The starting design is a 73-residue minibinder with three helices and a short strand, modelled against a DUF370 domain-containing protein from Eubacteriales.

Target sequence: MNIYFYKIKIVWVIDLYLHLGGDEIVNIKDIVAIMDIEKTTLSPLTREFLKMAEEEGFIKTIIDGEIPKSFIVAYKNGMQVIYLSPLSVTTLYRRYKKLEMLRRQAIG

Starting binder: EEEEEEEEAERLFFAFLSLFMEIIRKFKREGRMSRSTRRRLVREFLKFLREFARELDAFLFFAEDAVAAIENQ

The binder's first helix lays Phe13, Phe14, Leu17, Phe20, Met21 and Ile24 across a hydrophobic surface running from target Met35 to Leu45, Phe49 and Met52. Its second helix covers target Phe58, with Arg38 and Arg50 making salt bridges on either side, and its strand rests against target Val32 and Ala33.

Nothing here is measured in a lab: the structures and the effects on binding are all computed predictions. Each round is compared with the best design so far, called the reference.

## Round 1: positions 42 and 60

Val42 goes to Asp and Leu60 to Gln. The valine, in the second helix, packs against target Met52 and Phe58, while the leucine sits on target Val32 and Ala33.

The predicted outcome, relative to the starting design, is a large loss. The variant has no reliable docked arrangement. Both substitutions put polar groups against nonpolar surface, where they would probably shed water without finding new partners, and either could be responsible.

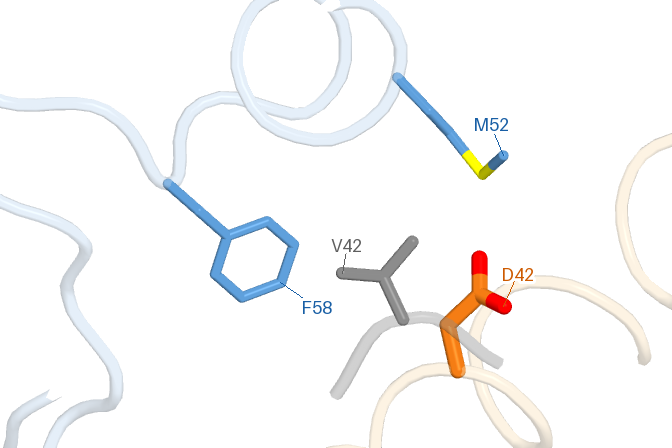
Val42 to Asp, with the variant laid onto the earlier pose, showing the old side chain in gray, the new one in orange and target Met52 and Phe58 in blue. The close-ups each come from a single predicted structure, whose polar contacts are dashed; a bond that most other predictions lack is treated as absent in the text.

## Round 2: positions 62 and 66

Phe62 goes to Val and Ala66 to Glu. The phenylalanine, on the strand, only grazes target Ile34 and Met35, and the alanine, in the third helix, has no consistent contact.

This variant is predicted to be a stronger binder than the reference, and both substitutions carry forward. Val62 just brushes target Ile34 and Val89, and Glu66 finds no steady partner. Valine generally suits strands, but the contacts do not explain the gain or say which substitution earns it.

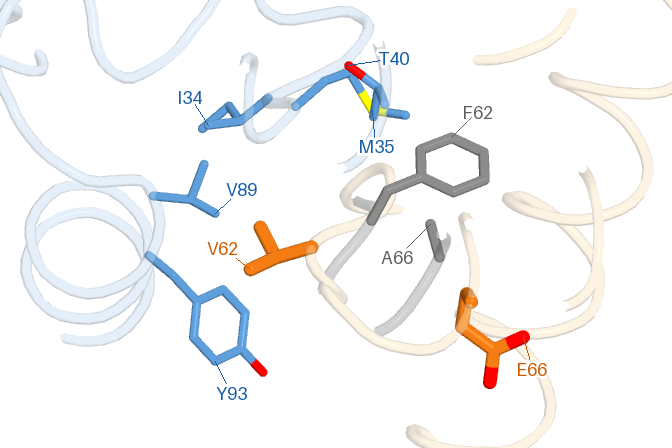
Phe62 to Val and Ala66 to Glu, with target Ile34, Met35, Thr40, Val89 and Tyr93.

## Round 3: position 42

Val42, which rests on target Met52 and Phe58, goes to Ile.

The variant is expected to bind more strongly than the reference, and it takes over that role. Ile42 keeps both contacts and also reaches target Glu56. Elsewhere, binder Phe59 settles on target Ala33 and binder Val62 on target Lys39. The extra carbon probably fills spare room while keeping the site hydrophobic.

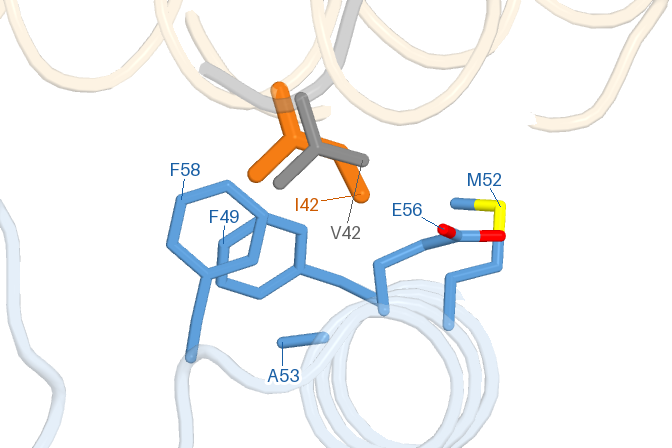
Val42 to Ile among target Phe49, Met52, Ala53, Glu56 and Phe58.

## Round 4: positions 17 and 21

Leu17 goes to Phe and Met21 to Ile, both in the first helix. The leucine touches target Leu45, Thr46 and Phe49, and the methionine lies along target Leu45, Glu48 and Met52.

The computed result is a large loss against the reference, with no dependable pose. Both replacements are hydrophobic, so shape is the likely problem. A ring may crowd position 17, or branched isoleucine may fail to follow methionine's flexible path.

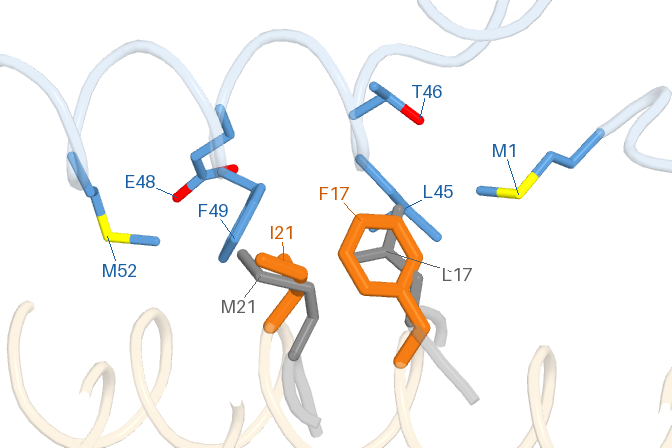
Leu17 to Phe and Met21 to Ile, with target Leu45, Thr46, Glu48, Phe49 and Met52.

## Round 5: positions 20 and 62

Phe20 goes to Met and Val62 to Ile. Phe20 packs on target Phe49. In the current reference, Val62 makes backbone hydrogen bonds with target Ile34 and Asp36 and touches target Met35, Lys39 and Thr40.

Set against the reference, this is a much weaker binder in the model. Met20 still meets Phe49. Ile62 keeps the backbone bonds but trades Lys39 for target Ile3 and Phe5. The salt bridges from binder Glu10 to target Lys39 and from binder Arg50 to target Asp30 disappear. The missing ring or the bulkier strand residue may disturb the fit, and the new contacts near the target's N-terminus do not appear to compensate.

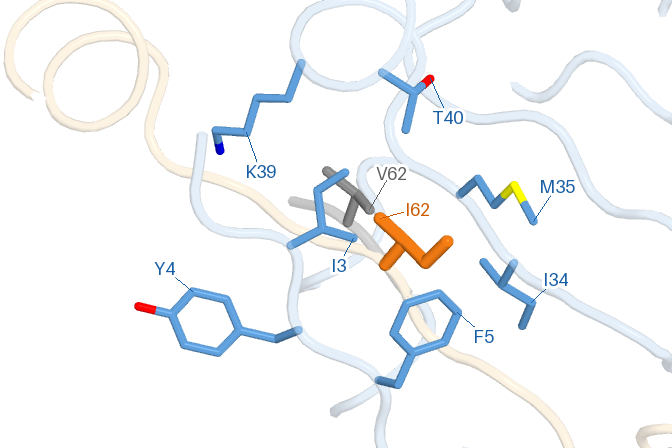
Val62 to Ile, with target Ile3, Phe5, Ile34, Met35, Lys39 and Thr40.

## Round 6: positions 61 and 71

Phe61 goes to Ile and Glu71 to Ala. Both meet target Tyr93, the first by packing from the strand and the second by a hydrogen bond from the third helix.

Expect binding on par with the reference, which stays in place. Ile61 and Ala71 both pack on Tyr93, and binder Val67 picks up target Val89. Nonpolar contact seems able to stand in for the ring and the hydrogen bond, though opposing effects could be cancelling.

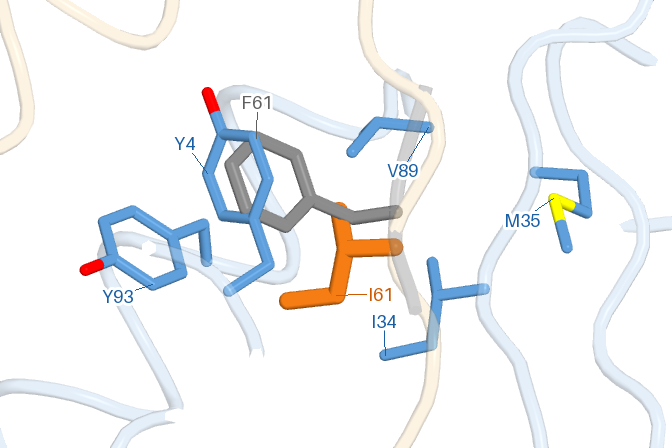
Phe61 to Ile, with target Ile34, Met35, Val89 and Tyr93.

## Round 7: position 46

Leu46 goes to Gln. The leucine projects from the second helix onto target Phe58 and Gln80.

The predicted outcome is a large loss relative to the reference, and the variant fails to settle into a credible pose. Glutamine is close to leucine in size, which suggests that its polar amide is a poor replacement for hydrocarbon beside the Phe58 ring.

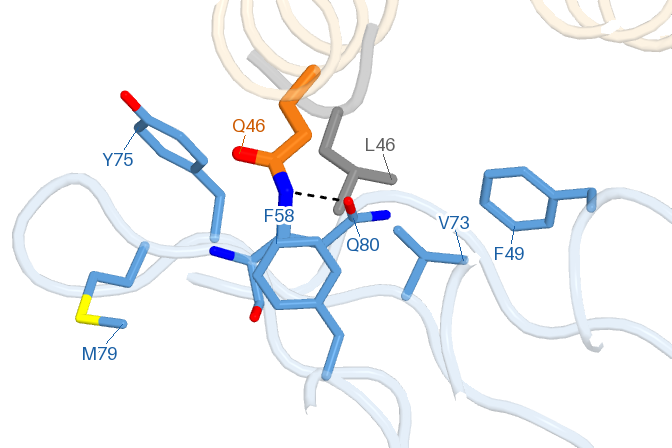
Leu46 to Gln, with target Phe49, Phe58, Val73, Tyr75 and Gln80.

## Round 8: positions 6 and 17

Glu6 goes to Gln and Leu17 to Val. Glu6 has no regular partner on the target, while Leu17 spans target Leu45, Thr46 and Phe49.

The variant is modelled as a weaker binder than the reference. Gln6 remains uninvolved, and Val17 holds only Leu45. Binder Arg50 also loses its salt bridge to target Asp30. Valine's shorter reach is the likelier cause, although it is not tested alone.

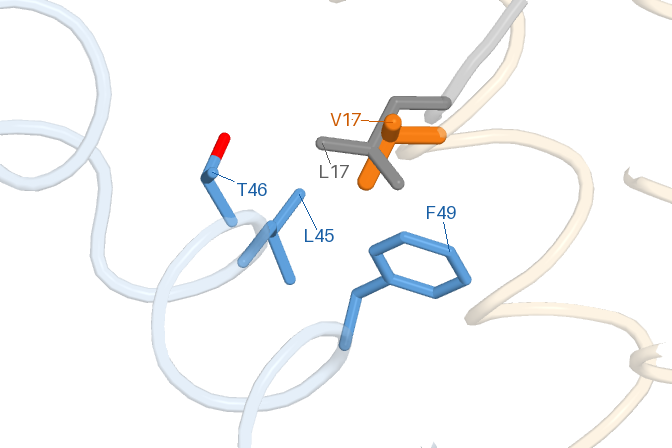
Leu17 to Val beside target Leu45, Thr46 and Phe49.

## Round 9: positions 17 and 38

Leu17 goes to Val, this time with Arg38 to Ile. Leu17 sits on target Leu45, Thr46 and Phe49. Arg38, in the second helix, packs on target Met52 and Glu56 and forms salt bridges with Glu55 and Glu56.

This variant is expected to bind far more weakly than the reference. Val17 again reaches only Leu45, and Ile38 merely packs on Glu56. The drop is steeper than in round 8, which suggests that this acidic patch favors a long, positively charged side chain.

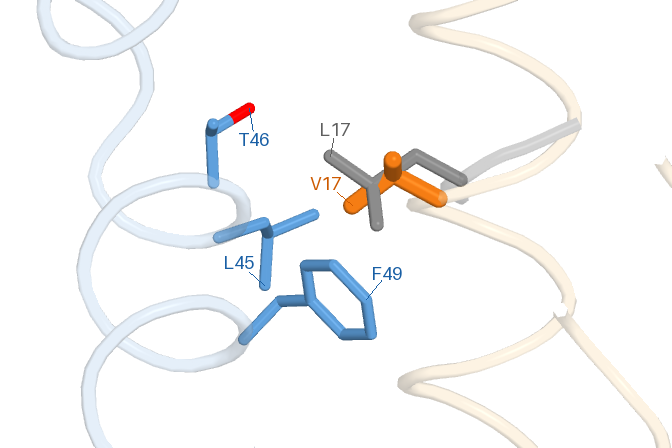
Leu17 to Val in this variant, with target Leu45, Thr46 and Phe49.

## Round 10: positions 13 and 46

Phe13 goes to Ile and Leu46 to Phe. Phe13 leans on target Met35, and Leu46 on target Phe58 and Gln80.

Compared with the reference, the computed outcome is a large loss, leaving no trustworthy pose to inspect. Isoleucine may fall short of Met35, or phenylalanine may overfill the space at 46. The pairing cannot separate the two.

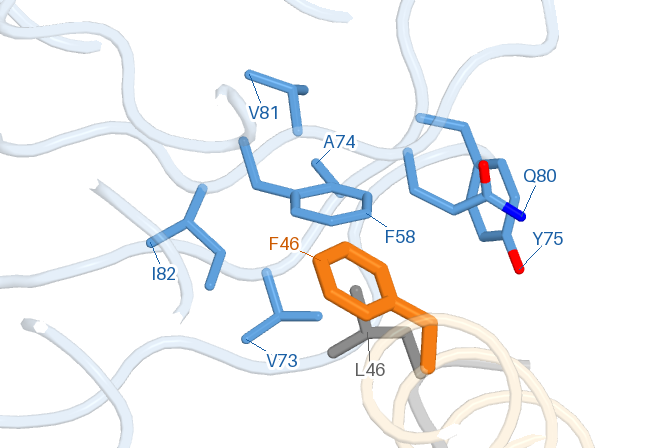
Leu46 to Phe, with target Phe58, Val73, Tyr75, Gln80 and Ile82.

## Round 11: position 70

Ile70, in the third helix, goes to Asp. The isoleucine packs against target Arg94.

The variant is predicted to bind about as well as the reference and is not carried forward. Asp70 forms no lasting contact, even with that arginine, so the position looks peripheral. The salt bridge from binder Arg50 to target Asp30 also drops out, at no apparent cost.

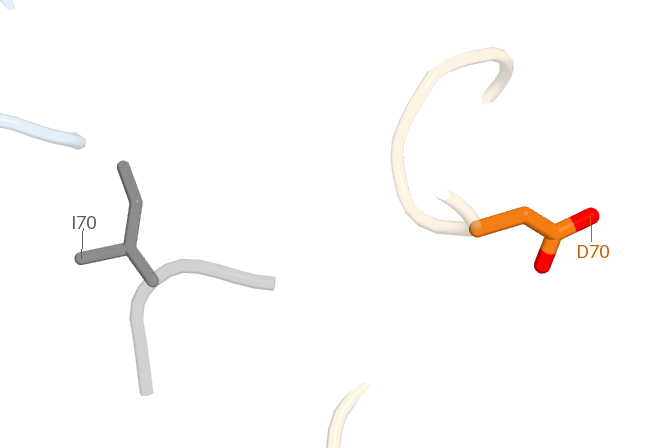
Ile70 to Asp, with the old binder laid onto the new pose and no target residue near enough to draw.

## Round 12: position 50

Arg50 goes to Lys. From the second helix, the arginine pairs with target Asp30 and packs on target Val32 and Tyr75.

Expect weaker binding than the reference. Lys50 keeps the packing but misses Asp30, and binder Phe59 loses target Ala33, Ile34 and Tyr93. Arginine's longer reach and flat head probably fit better. Since round 11 loses the same salt bridge without a predicted penalty, the loosened packing at Phe59 may be part of the explanation.

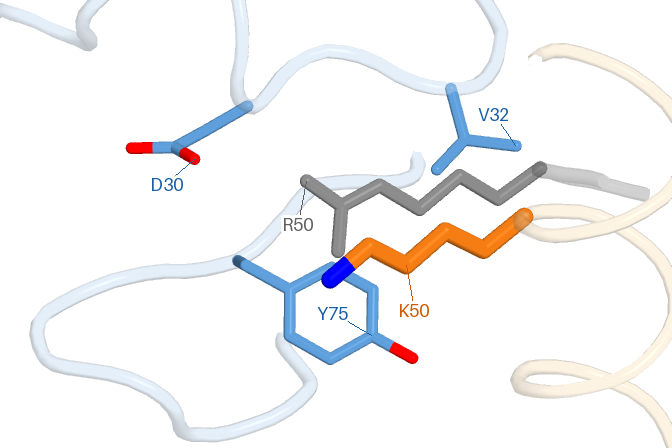
Arg50 to Lys, with target Asp30, Val32 and Tyr75.

## Round 13: positions 13 and 25

Phe13 goes to Arg and Arg25 to Met, both in the first helix. Phe13 packs on target Met35, while Arg25 makes only glancing contact with target Leu45 in the current reference.

The predicted outcome against the reference is a large loss, with no convincing docked structure. A charge placed against Met35 is the more plausible cause, given how little Arg25 touches, but neither substitution is isolated.

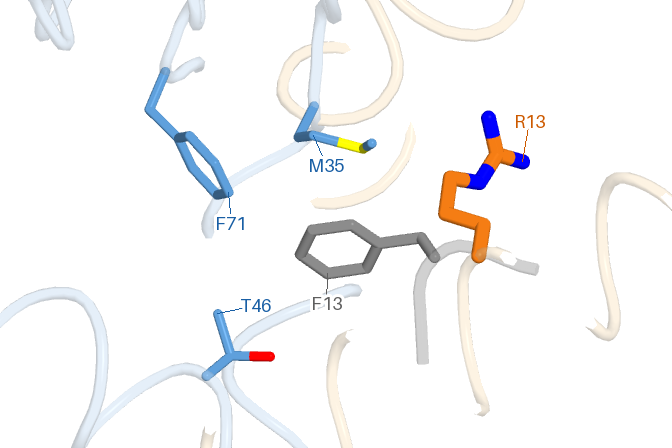
Phe13 to Arg, with the variant laid onto the earlier pose beside target Met35, Thr46 and Phe71.

## Round 14: positions 14 and 20

Phe14 goes to Tyr and Phe20 to His. Phe14 rests on target Thr40 and Ser43, and Phe20 on target Phe49.

This variant is computed to be a much weaker binder than the reference. Tyr14 contacts target Ile3 instead, and His20 has no stable partner. Binder Leu17 also loses target Thr46, and binder Met21 loses target Met52. Making both rings more polar seems to loosen the first helix.

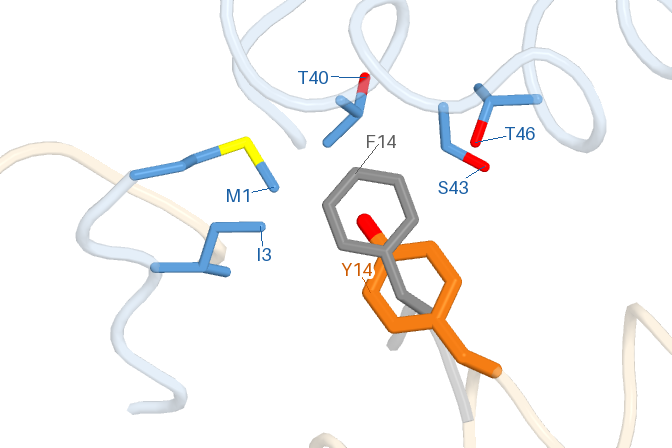
Phe14 to Tyr, with target Met1, Ile3, Thr40, Ser43 and Thr46.

## Round 15: positions 59 and 61

Phe59 goes to Pro and Phe61 to Ile. Phe59, in the loop before the strand, touches target Ile31 through Ile34, Tyr93 and Tyr96. Phe61 packs on target Tyr93.

The variant is predicted to bind more strongly than the reference, and both substitutions are kept. Pro59 retains only Ile31 and Tyr96, while Ile61 covers Ile34 as well as Tyr93. Binder Phe20 gains target Met52, and binder Glu64 hydrogen bonds to the backbone of target Thr90. Proline may stiffen the entry to the strand and leave room for Ile61. That isoleucine brings no predicted gain alongside Ala71 in round 6, hinting at the proline or the combination.

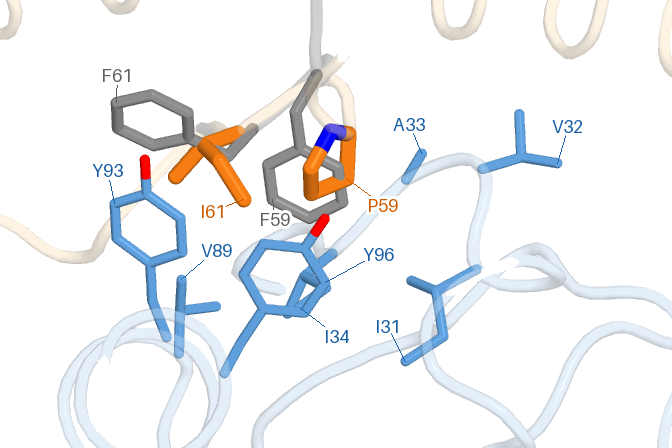
Phe59 to Pro and Phe61 to Ile, with target Ile31, Val32, Ala33, Ile34, Tyr93 and Tyr96.

## Round 16: position 46

Leu46 goes to Ala. In the updated reference, the leucine packs on target Phe58, Gln80 and Ile82.

The modelled outcome is a large loss relative to the reference. Ala46 touches target Tyr75 and Gln80 but no longer Phe58 or Ile82, and binder Arg43 loses its packing and backbone hydrogen bond with Gln80. Alanine probably leaves a gap. Together with the Gln and Phe variants, this suggests the site needs both leucine's size and its hydrophobicity.

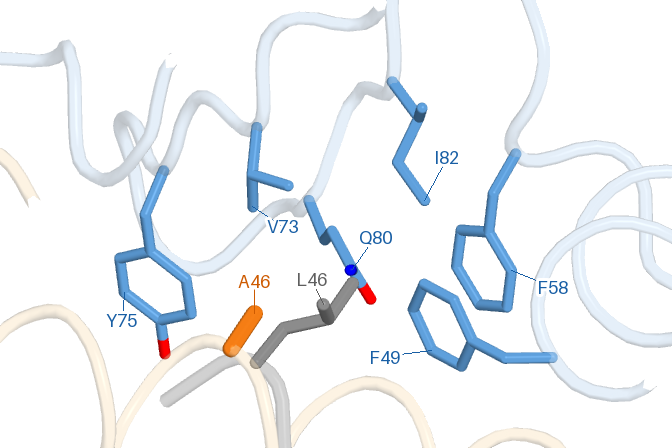
Leu46 to Ala, with target Phe49, Phe58, Val73, Tyr75, Gln80 and Ile82.

## What this target wants from a binder

The best design is the round 15 variant, carrying Val42 to Ile, Phe59 to Pro, Phe61 to Ile, Phe62 to Val and Ala66 to Glu. It has a confidently modelled interface and is predicted to bind far better than the start.

Final binder: EEEEEEEEAERLFFAFLSLFMEIIRKFKREGRMSRSTRRRLIREFLKFLREFARELDAPLIVAEDEVAAIENQ

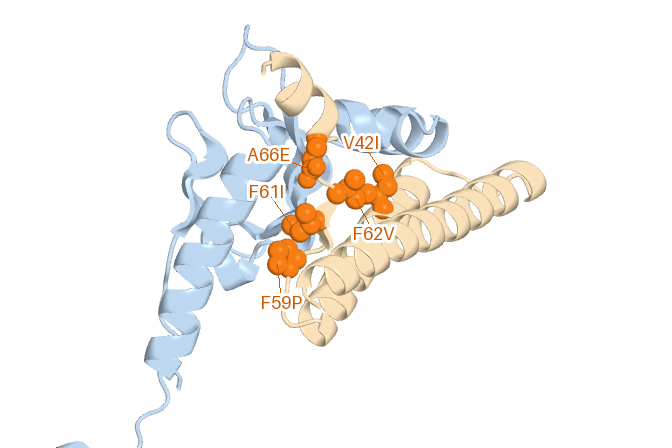
The final complex, with the target in pale blue, the binder in pale orange and side chains that differ from the start as orange spheres.

The predictions favor closely fitted hydrophobic side chains over target Met35, Leu45, Phe49, Met52 and Phe58. The clearest evidence is for Ile at binder position 42 and Leu at 46. In the first helix, they support keeping Phe13, Phe14, Leu17, Phe20 and Met21, though those are only changed in pairs.

Around that core, the predictions favor arginine at binder position 38, facing target Glu55 and Glu56, and at 50, near target Asp30. They also favor Pro59 leading into a strand of Leu60, Ile61 and Val62, which pairs through its backbone with target Val32, Ile34 and Asp36. Binder positions 70 and 71 appear tolerant.

The changes to avoid, going by these models, are polar or charged groups on the hydrophobic face, shorter side chains at 17 or 46, and swaps that preserve only the chemical class without the fit, such as Lys for Arg at 50.